The target is the antibiotic biosynthesis monooxygenase from Deltaproteobacteria bacterium.

Target sequence: MANEKAVLFIGANRPIVGREAEAMALWSETGAWLESQQKAGWFARWDGFWLTPHGGDMNSAFTCYGDRAKLDEWRRTDAFEAWVFRASTCLSDLGVIPGVSYAAASETMARRASAVGANR

Starting minibinder: MRRRRYRLRFRFRKGDSRVDVDVAFSDRERARRIRERAREVIREARRGSPSAARSAVRYLRYLKDIGDDR

All structures and binding effects here are model predictions, and experiments might show otherwise.

## Candidate 1: positions 54, 62 and 66

Swapping the binder's arginine 54 to isoleucine, tyrosine 62 to lysine and isoleucine 66 to leucine ranks far lower than the starting design, our baseline. No reliable binding pose emerges. Arg54 ordinarily forms a salt bridge with target Asp93, and Tyr62 lies against target Phe80, Glu81 and Val84. Losing either the charge or the ring could be responsible.

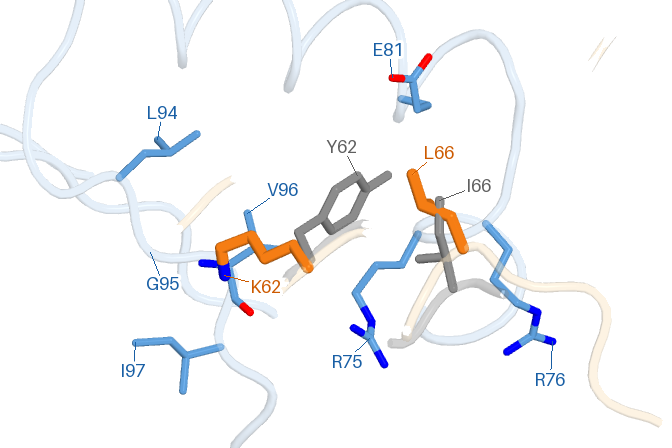
Tyrosine 62 to lysine and isoleucine 66 to leucine, overlaid on the baseline pose, with old side chains gray, new ones orange and target residues, including Arg75, Arg76 and Glu81, blue. The close-ups each come from a single predicted structure, whose polar contacts are dashed; only those that persist from model to model count as bonds in the text.

## Candidate 2: positions 41 and 55

With valine 41 to glutamate and serine 55 to methionine, the binder ranks far lower and cannot be placed with confidence. The first swap puts a charge where valine meets target Phe85. The second removes a hydroxyl where the binder hydrogen-bonds to the target backbone at Leu91 and Asp93. Both look like poor chemical matches.

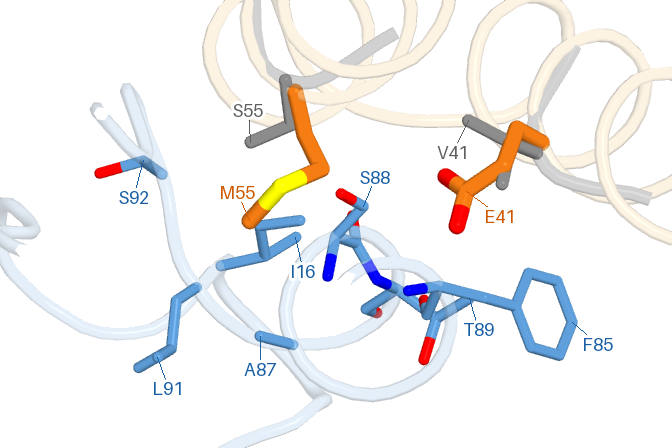
Serine 55 to methionine and valine 41 to glutamate, overlaid on the baseline pose near target Phe85, Ser88 and Leu91.

## Candidate 3: positions 30 and 58

Changing arginine 30 to glutamate and arginine 58 to glutamine ranks lower. Binder Glu30 only grazes target Arg76, giving up arginine's hydrogen bond to that backbone and its salt bridge with target Asp78. Gln58 still rests against target Asp93 and Leu94, so position 30 looks the likelier cause, though neither swap is tested alone.

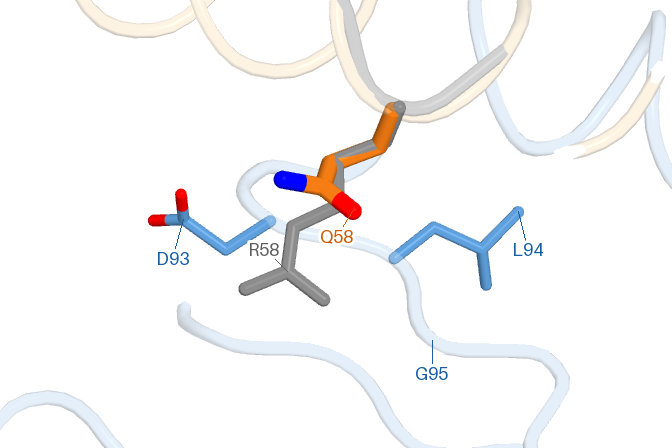
Arginine 58 to glutamine, beside target Asp93, Leu94 and Gly95.

## Candidate 4: positions 33 and 37

This candidate takes arginine 33 to tryptophan and arginine 37 to asparagine, and ranks far lower. Its pose is uncertain. The baseline's arginines pair with target Asp78 and Glu81 respectively, so removing both positive charges probably leaves this acidic patch poorly matched.

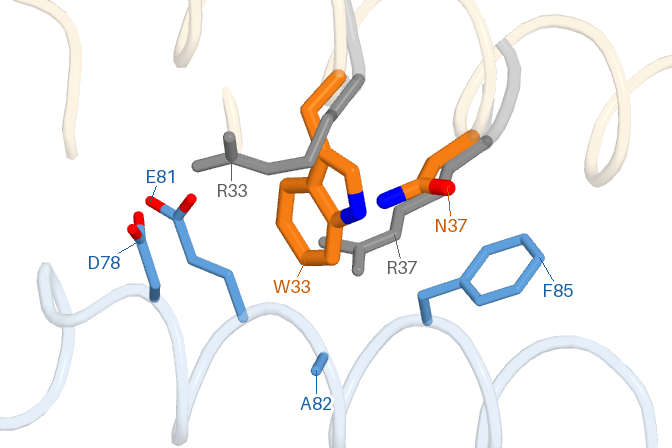
Arginine 37 to asparagine and arginine 33 to tryptophan, with target Asp78, Glu81 and Phe85.

## Candidate 5: positions 33, 52 and 62

Together, arginine 33 to proline, alanine 52 to serine and tyrosine 62 to phenylalanine rank far lower, with no dependable pose. Proline cannot keep the salt bridge to target Asp78 and may distort the binder's first helix. Serine adds polarity beside target Ile16, while phenylalanine lacks tyrosine's hydroxyl for bonding to the backbone of target Arg75.

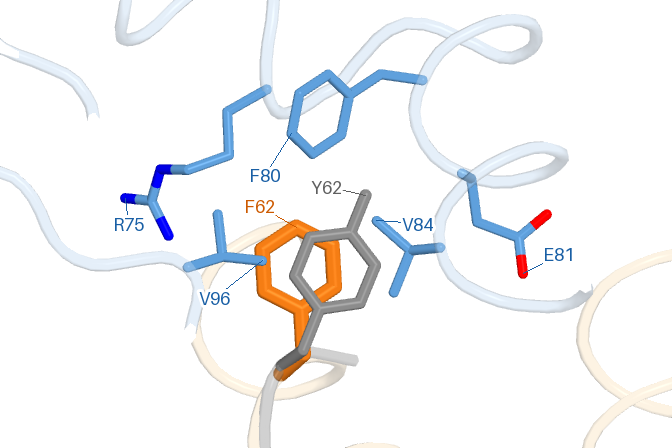
Tyrosine 62 to phenylalanine, overlaid on the baseline pose near target Arg75, Phe80 and Val84.

## Candidate 6: positions 37, 41 and 62

With arginine 37 to tryptophan, valine 41 to leucine and tyrosine 62 to tryptophan, the binder ranks higher, and all three swaps enter the baseline. Trp37 gives up a salt bridge but still covers target Glu81, Ala82 and Phe85. Leu41 reaches beyond target Phe85 to Ser88 and Thr89. Trp62 keeps tyrosine's packing partners without its hydrogen bond to target Arg75.

Elsewhere, binder Arg30 trades its bonds to target Arg76 and Asp78 for a salt bridge with Glu81, though it now sits near Arg76's like charge. Binder Ser55 shifts a hydrogen bond from the target backbone at Asp93 to Ser88. Fuller nonpolar packing plausibly outweighs the lost polar contacts, but no single swap can take the credit.

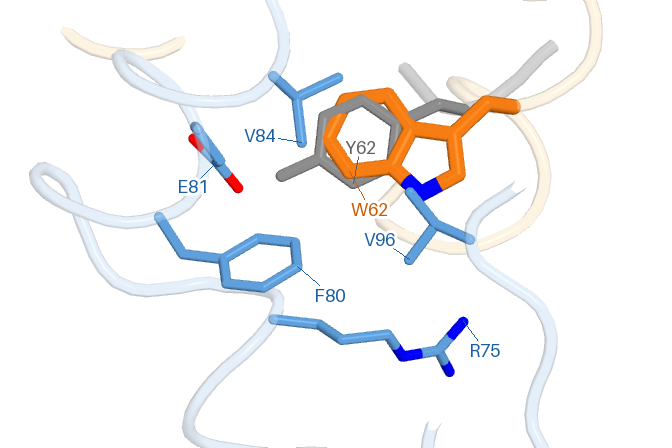
Tyrosine 62 to tryptophan, among target Arg75, Phe80, Glu81 and Val84.

## Candidate 7: positions 33 and 58

Swapping arginine 33 to tyrosine and arginine 58 to valine ranks far lower than the new baseline, leaving the pose unresolved. Tyrosine cannot replace Arg33's charge opposite target Asp78. Valine is probably too short to mimic Arg58, which runs along target Asp93 and Leu94 and hydrogen-bonds to the latter's backbone.

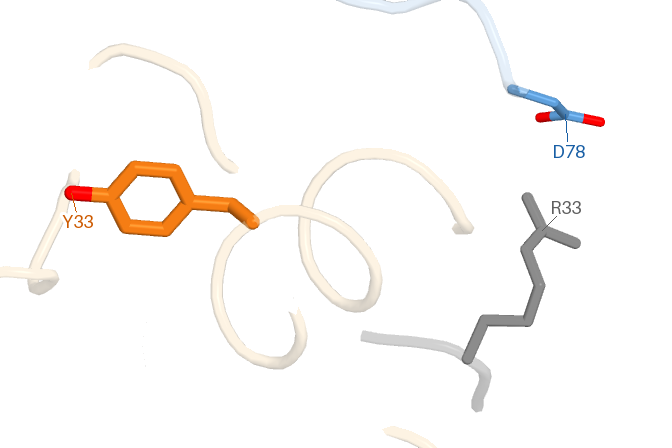
Arginine 33 to tyrosine, overlaid on the baseline pose beside target Asp78.

## Candidate 8: positions 37, 44 and 58

Next come tryptophan 37 to phenylalanine, glutamate 44 to leucine and arginine 58 to phenylalanine, which rank far lower. No convincing complex is predicted. The ring facing target Phe85 shrinks, and the binder loses the groups that bond to target Arg19 and the Leu94 backbone. Added hydrophobicity alone seems insufficient.

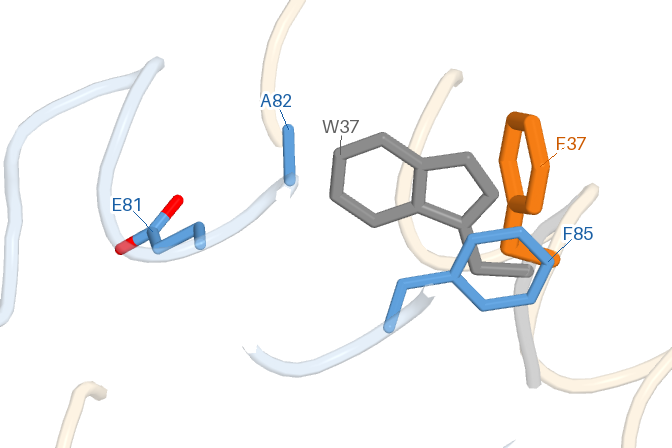
Tryptophan 37 to phenylalanine, overlaid on the baseline pose near target Glu81, Ala82 and Phe85.

## Candidate 9: positions 62 and 66

Changing tryptophan 62 to valine and isoleucine 66 to tyrosine ranks far lower and gives no trustworthy pose. Valine probably leaves a hollow against target Phe80, Glu81 and Val84, while tyrosine may crowd the space isoleucine fills beside target Arg75 and Arg76.

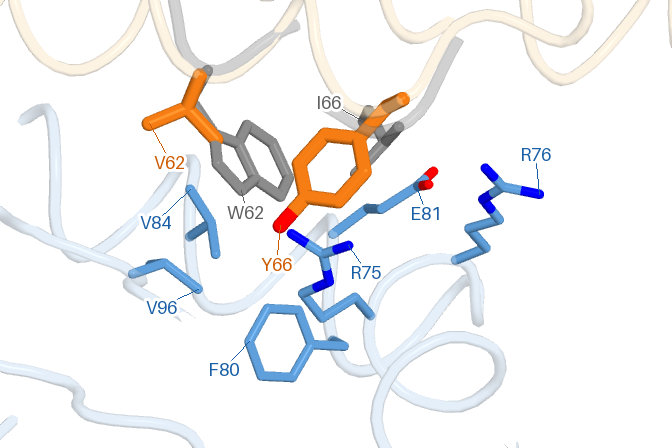
Isoleucine 66 to tyrosine and tryptophan 62 to valine, overlaid on the baseline pose near target Arg76, Phe80 and Val84.

## Candidate 10: positions 40, 59 and 65

Given glutamate 40 to tryptophan, tyrosine 59 to threonine and aspartate 65 to glutamate, the binder ranks far lower. Its placement is doubtful. Threonine is unlikely to span target Val84, Phe85 and Ser88 as Tyr59 does. Extra bulk beside target Phe85, or a longer acid opposite target Arg75, could also contribute.

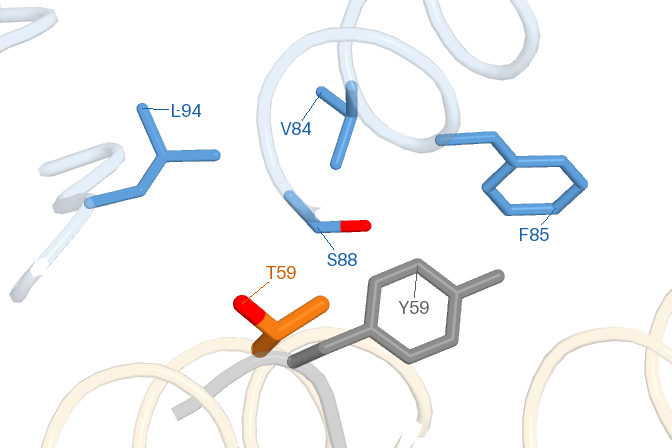
Tyrosine 59 to threonine, with target Val84, Phe85 and Ser88.

## Candidate 11: positions 33 and 58

The pairing of arginine 33 to methionine with arginine 58 to lysine ranks far lower, again without a reliable pose. Methionine is long but cannot form the salt bridge to target Asp78. Lysine stays positive, yet may not reproduce arginine's hydrogen bond to the backbone of target Leu94.

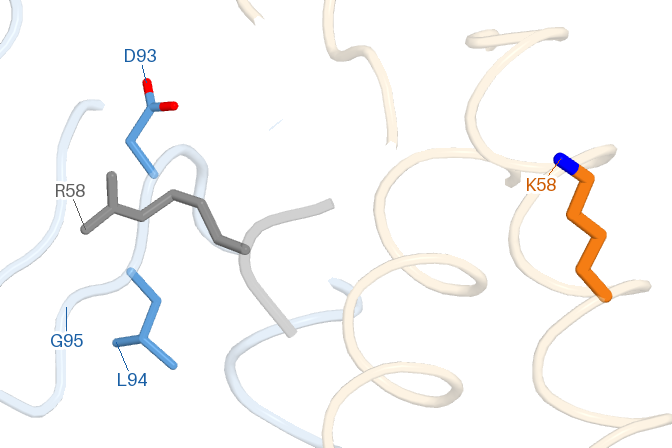
Arginine 58 to lysine, overlaid on the baseline pose beside target Asp93 and Leu94.

## Candidate 12: positions 54, 55 and 58

Combining arginine 54 to tyrosine, serine 55 to threonine and arginine 58 to tyrosine ranks far lower. The binder finds no clear seat. Target Asp93 loses both neighbouring arginines, and threonine's extra methyl may disturb the hydrogen bonds to the target backbone at Ser88 and Leu91.

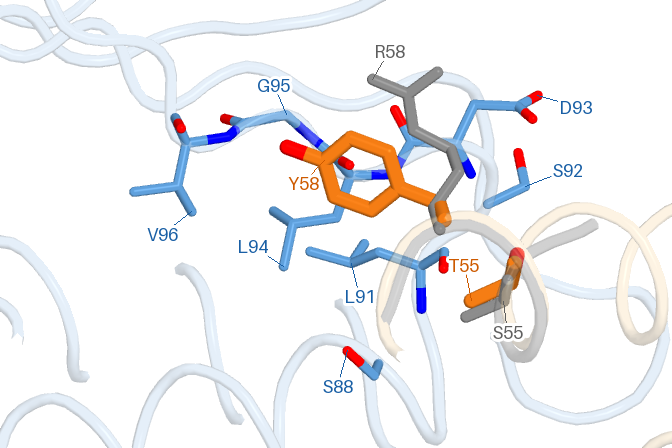
Arginine 58 to tyrosine and serine 55 to threonine, overlaid on the baseline pose near target Ser88, Leu91 and Asp93.

## Candidate 13: positions 44 and 55

With glutamate 44 to leucine and serine 55 to histidine, the candidate ranks far lower, and its pose is unreliable. Leucine removes the charge that pairs with target Arg19, and histidine is probably too large for serine's place against the target backbone.

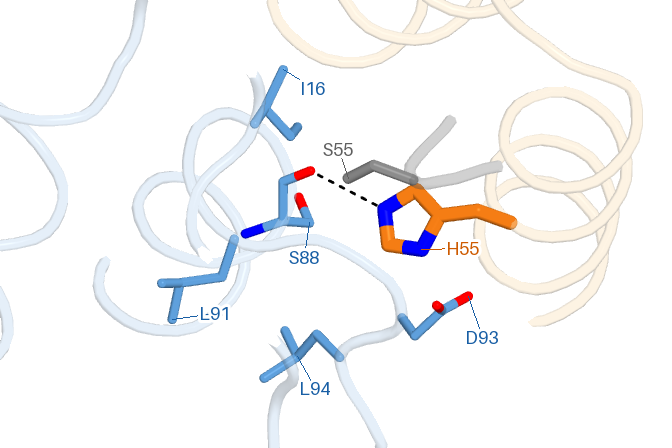
Serine 55 to histidine, among target Ile16, Ser88, Leu91 and Asp93.

## Candidate 14: positions 54 and 55

Swapping arginine 54 to alanine and serine 55 to isoleucine ranks far lower, with no well-defined complex. Alanine cannot pair with target Asp93, and isoleucine replaces a hydroxyl with branched bulk. Methionine, threonine, histidine and isoleucine at binder position 55 all accompany large drops, suggesting a tight site, although each comes with other swaps.

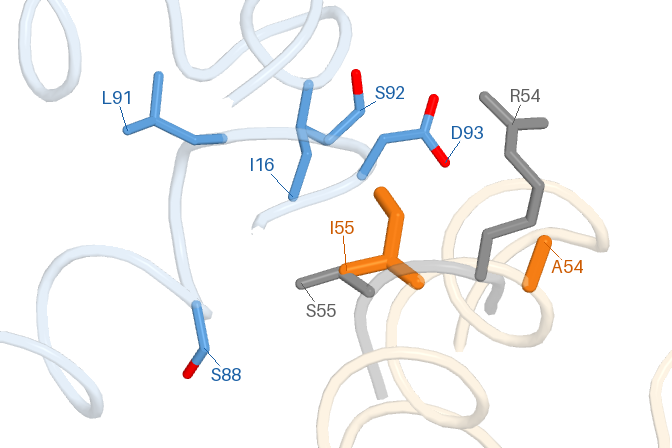
Serine 55 to isoleucine and arginine 54 to alanine, with target Ser88, Leu91 and Asp93.

## Candidate 15: positions 18 and 34

Changing arginine 18 to glutamate and isoleucine 34 to histidine ranks higher, and both swaps join the baseline. Where Ile34 only brushes target Glu81, His34 rests against it and forms a hydrogen bond. Binder Ser51 also gains a hydrogen bond to the backbone of target Val17, while binder Tyr59 loses contact with target Val84.

A polar partner for Glu81 is the natural explanation. Position 18, on the binder's second strand, makes no consistent target contact before or after, but an indirect contribution remains possible.

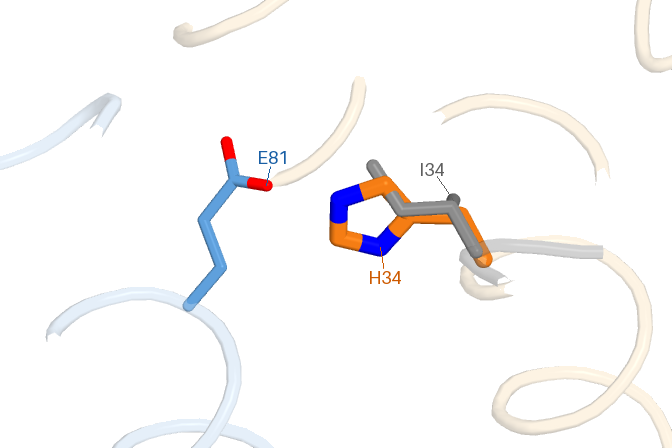
Isoleucine 34 to histidine, beside target Glu81.

## Candidate 16: positions 30 and 44

This candidate carries arginine 30 to glutamine and glutamate 44 to lysine, and ranks far lower. Gln30 avoids the like charge of target Arg76, but its link to target Glu81 goes from a salt bridge to a hydrogen bond. Lys44 sets a positive charge beside target Arg19, probably turning attraction into repulsion.

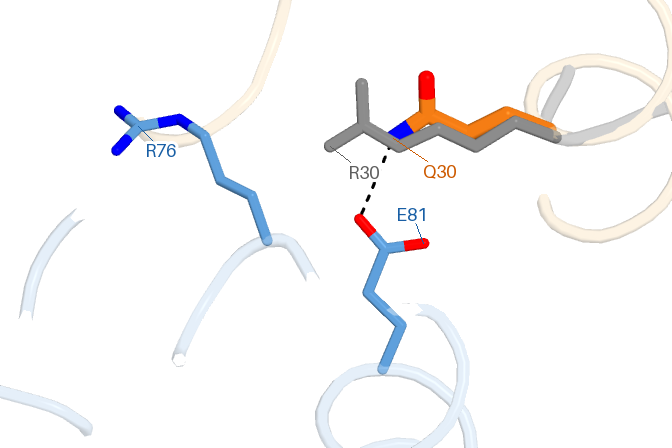
Arginine 30 to glutamine, with target Arg76 and Glu81.

## What the target wants

The best design carries the swaps of candidates 6 and 15, giving Glu18, His34, Trp37, Leu41 and Trp62. It ranks far higher than the start, with a confidently predicted interface.

Its sequence: MRRRRYRLRFRFRKGDSEVDVDVAFSDRERARRHREWARELIREARRGSPSAARSAVRYLRWLKDIGDDR

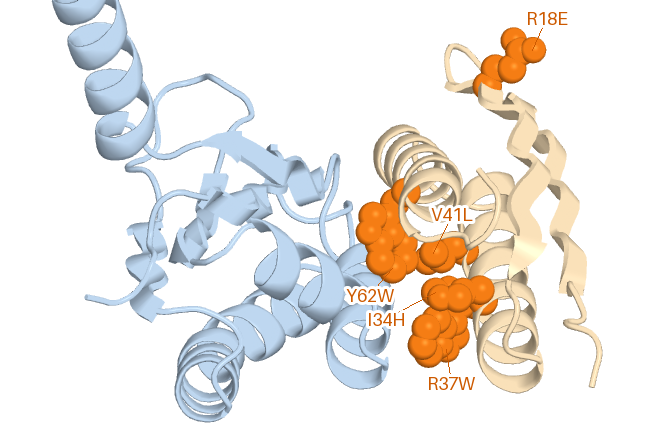
The whole final complex, with the target pale blue, the binder pale orange and side chains that differ from the start as orange spheres.

The predictions favor two binder helices laying large nonpolar side chains over the target helix from Glu81 to Thr89: tryptophans at 37 and 62, leucine at 41 and tyrosine at 59. Around them they favor matched polar groups, with binder Arg30 and His34 facing target Glu81, Arg33 facing target Asp78, Glu44 facing target Arg19, and Arg54 and Arg58 facing target Asp93. Small serines at 51 and 55 bond to the target backbone, while binder Asp65 and Ile66 hold target Arg76 through their own backbone.

Since swaps always come in groups, individual preferences are inferences. Still, the predictions argue against removing or reversing those paired charges, enlarging binder Ser55, or replacing the aromatic side chains at 37, 59 and 62 with smaller ones.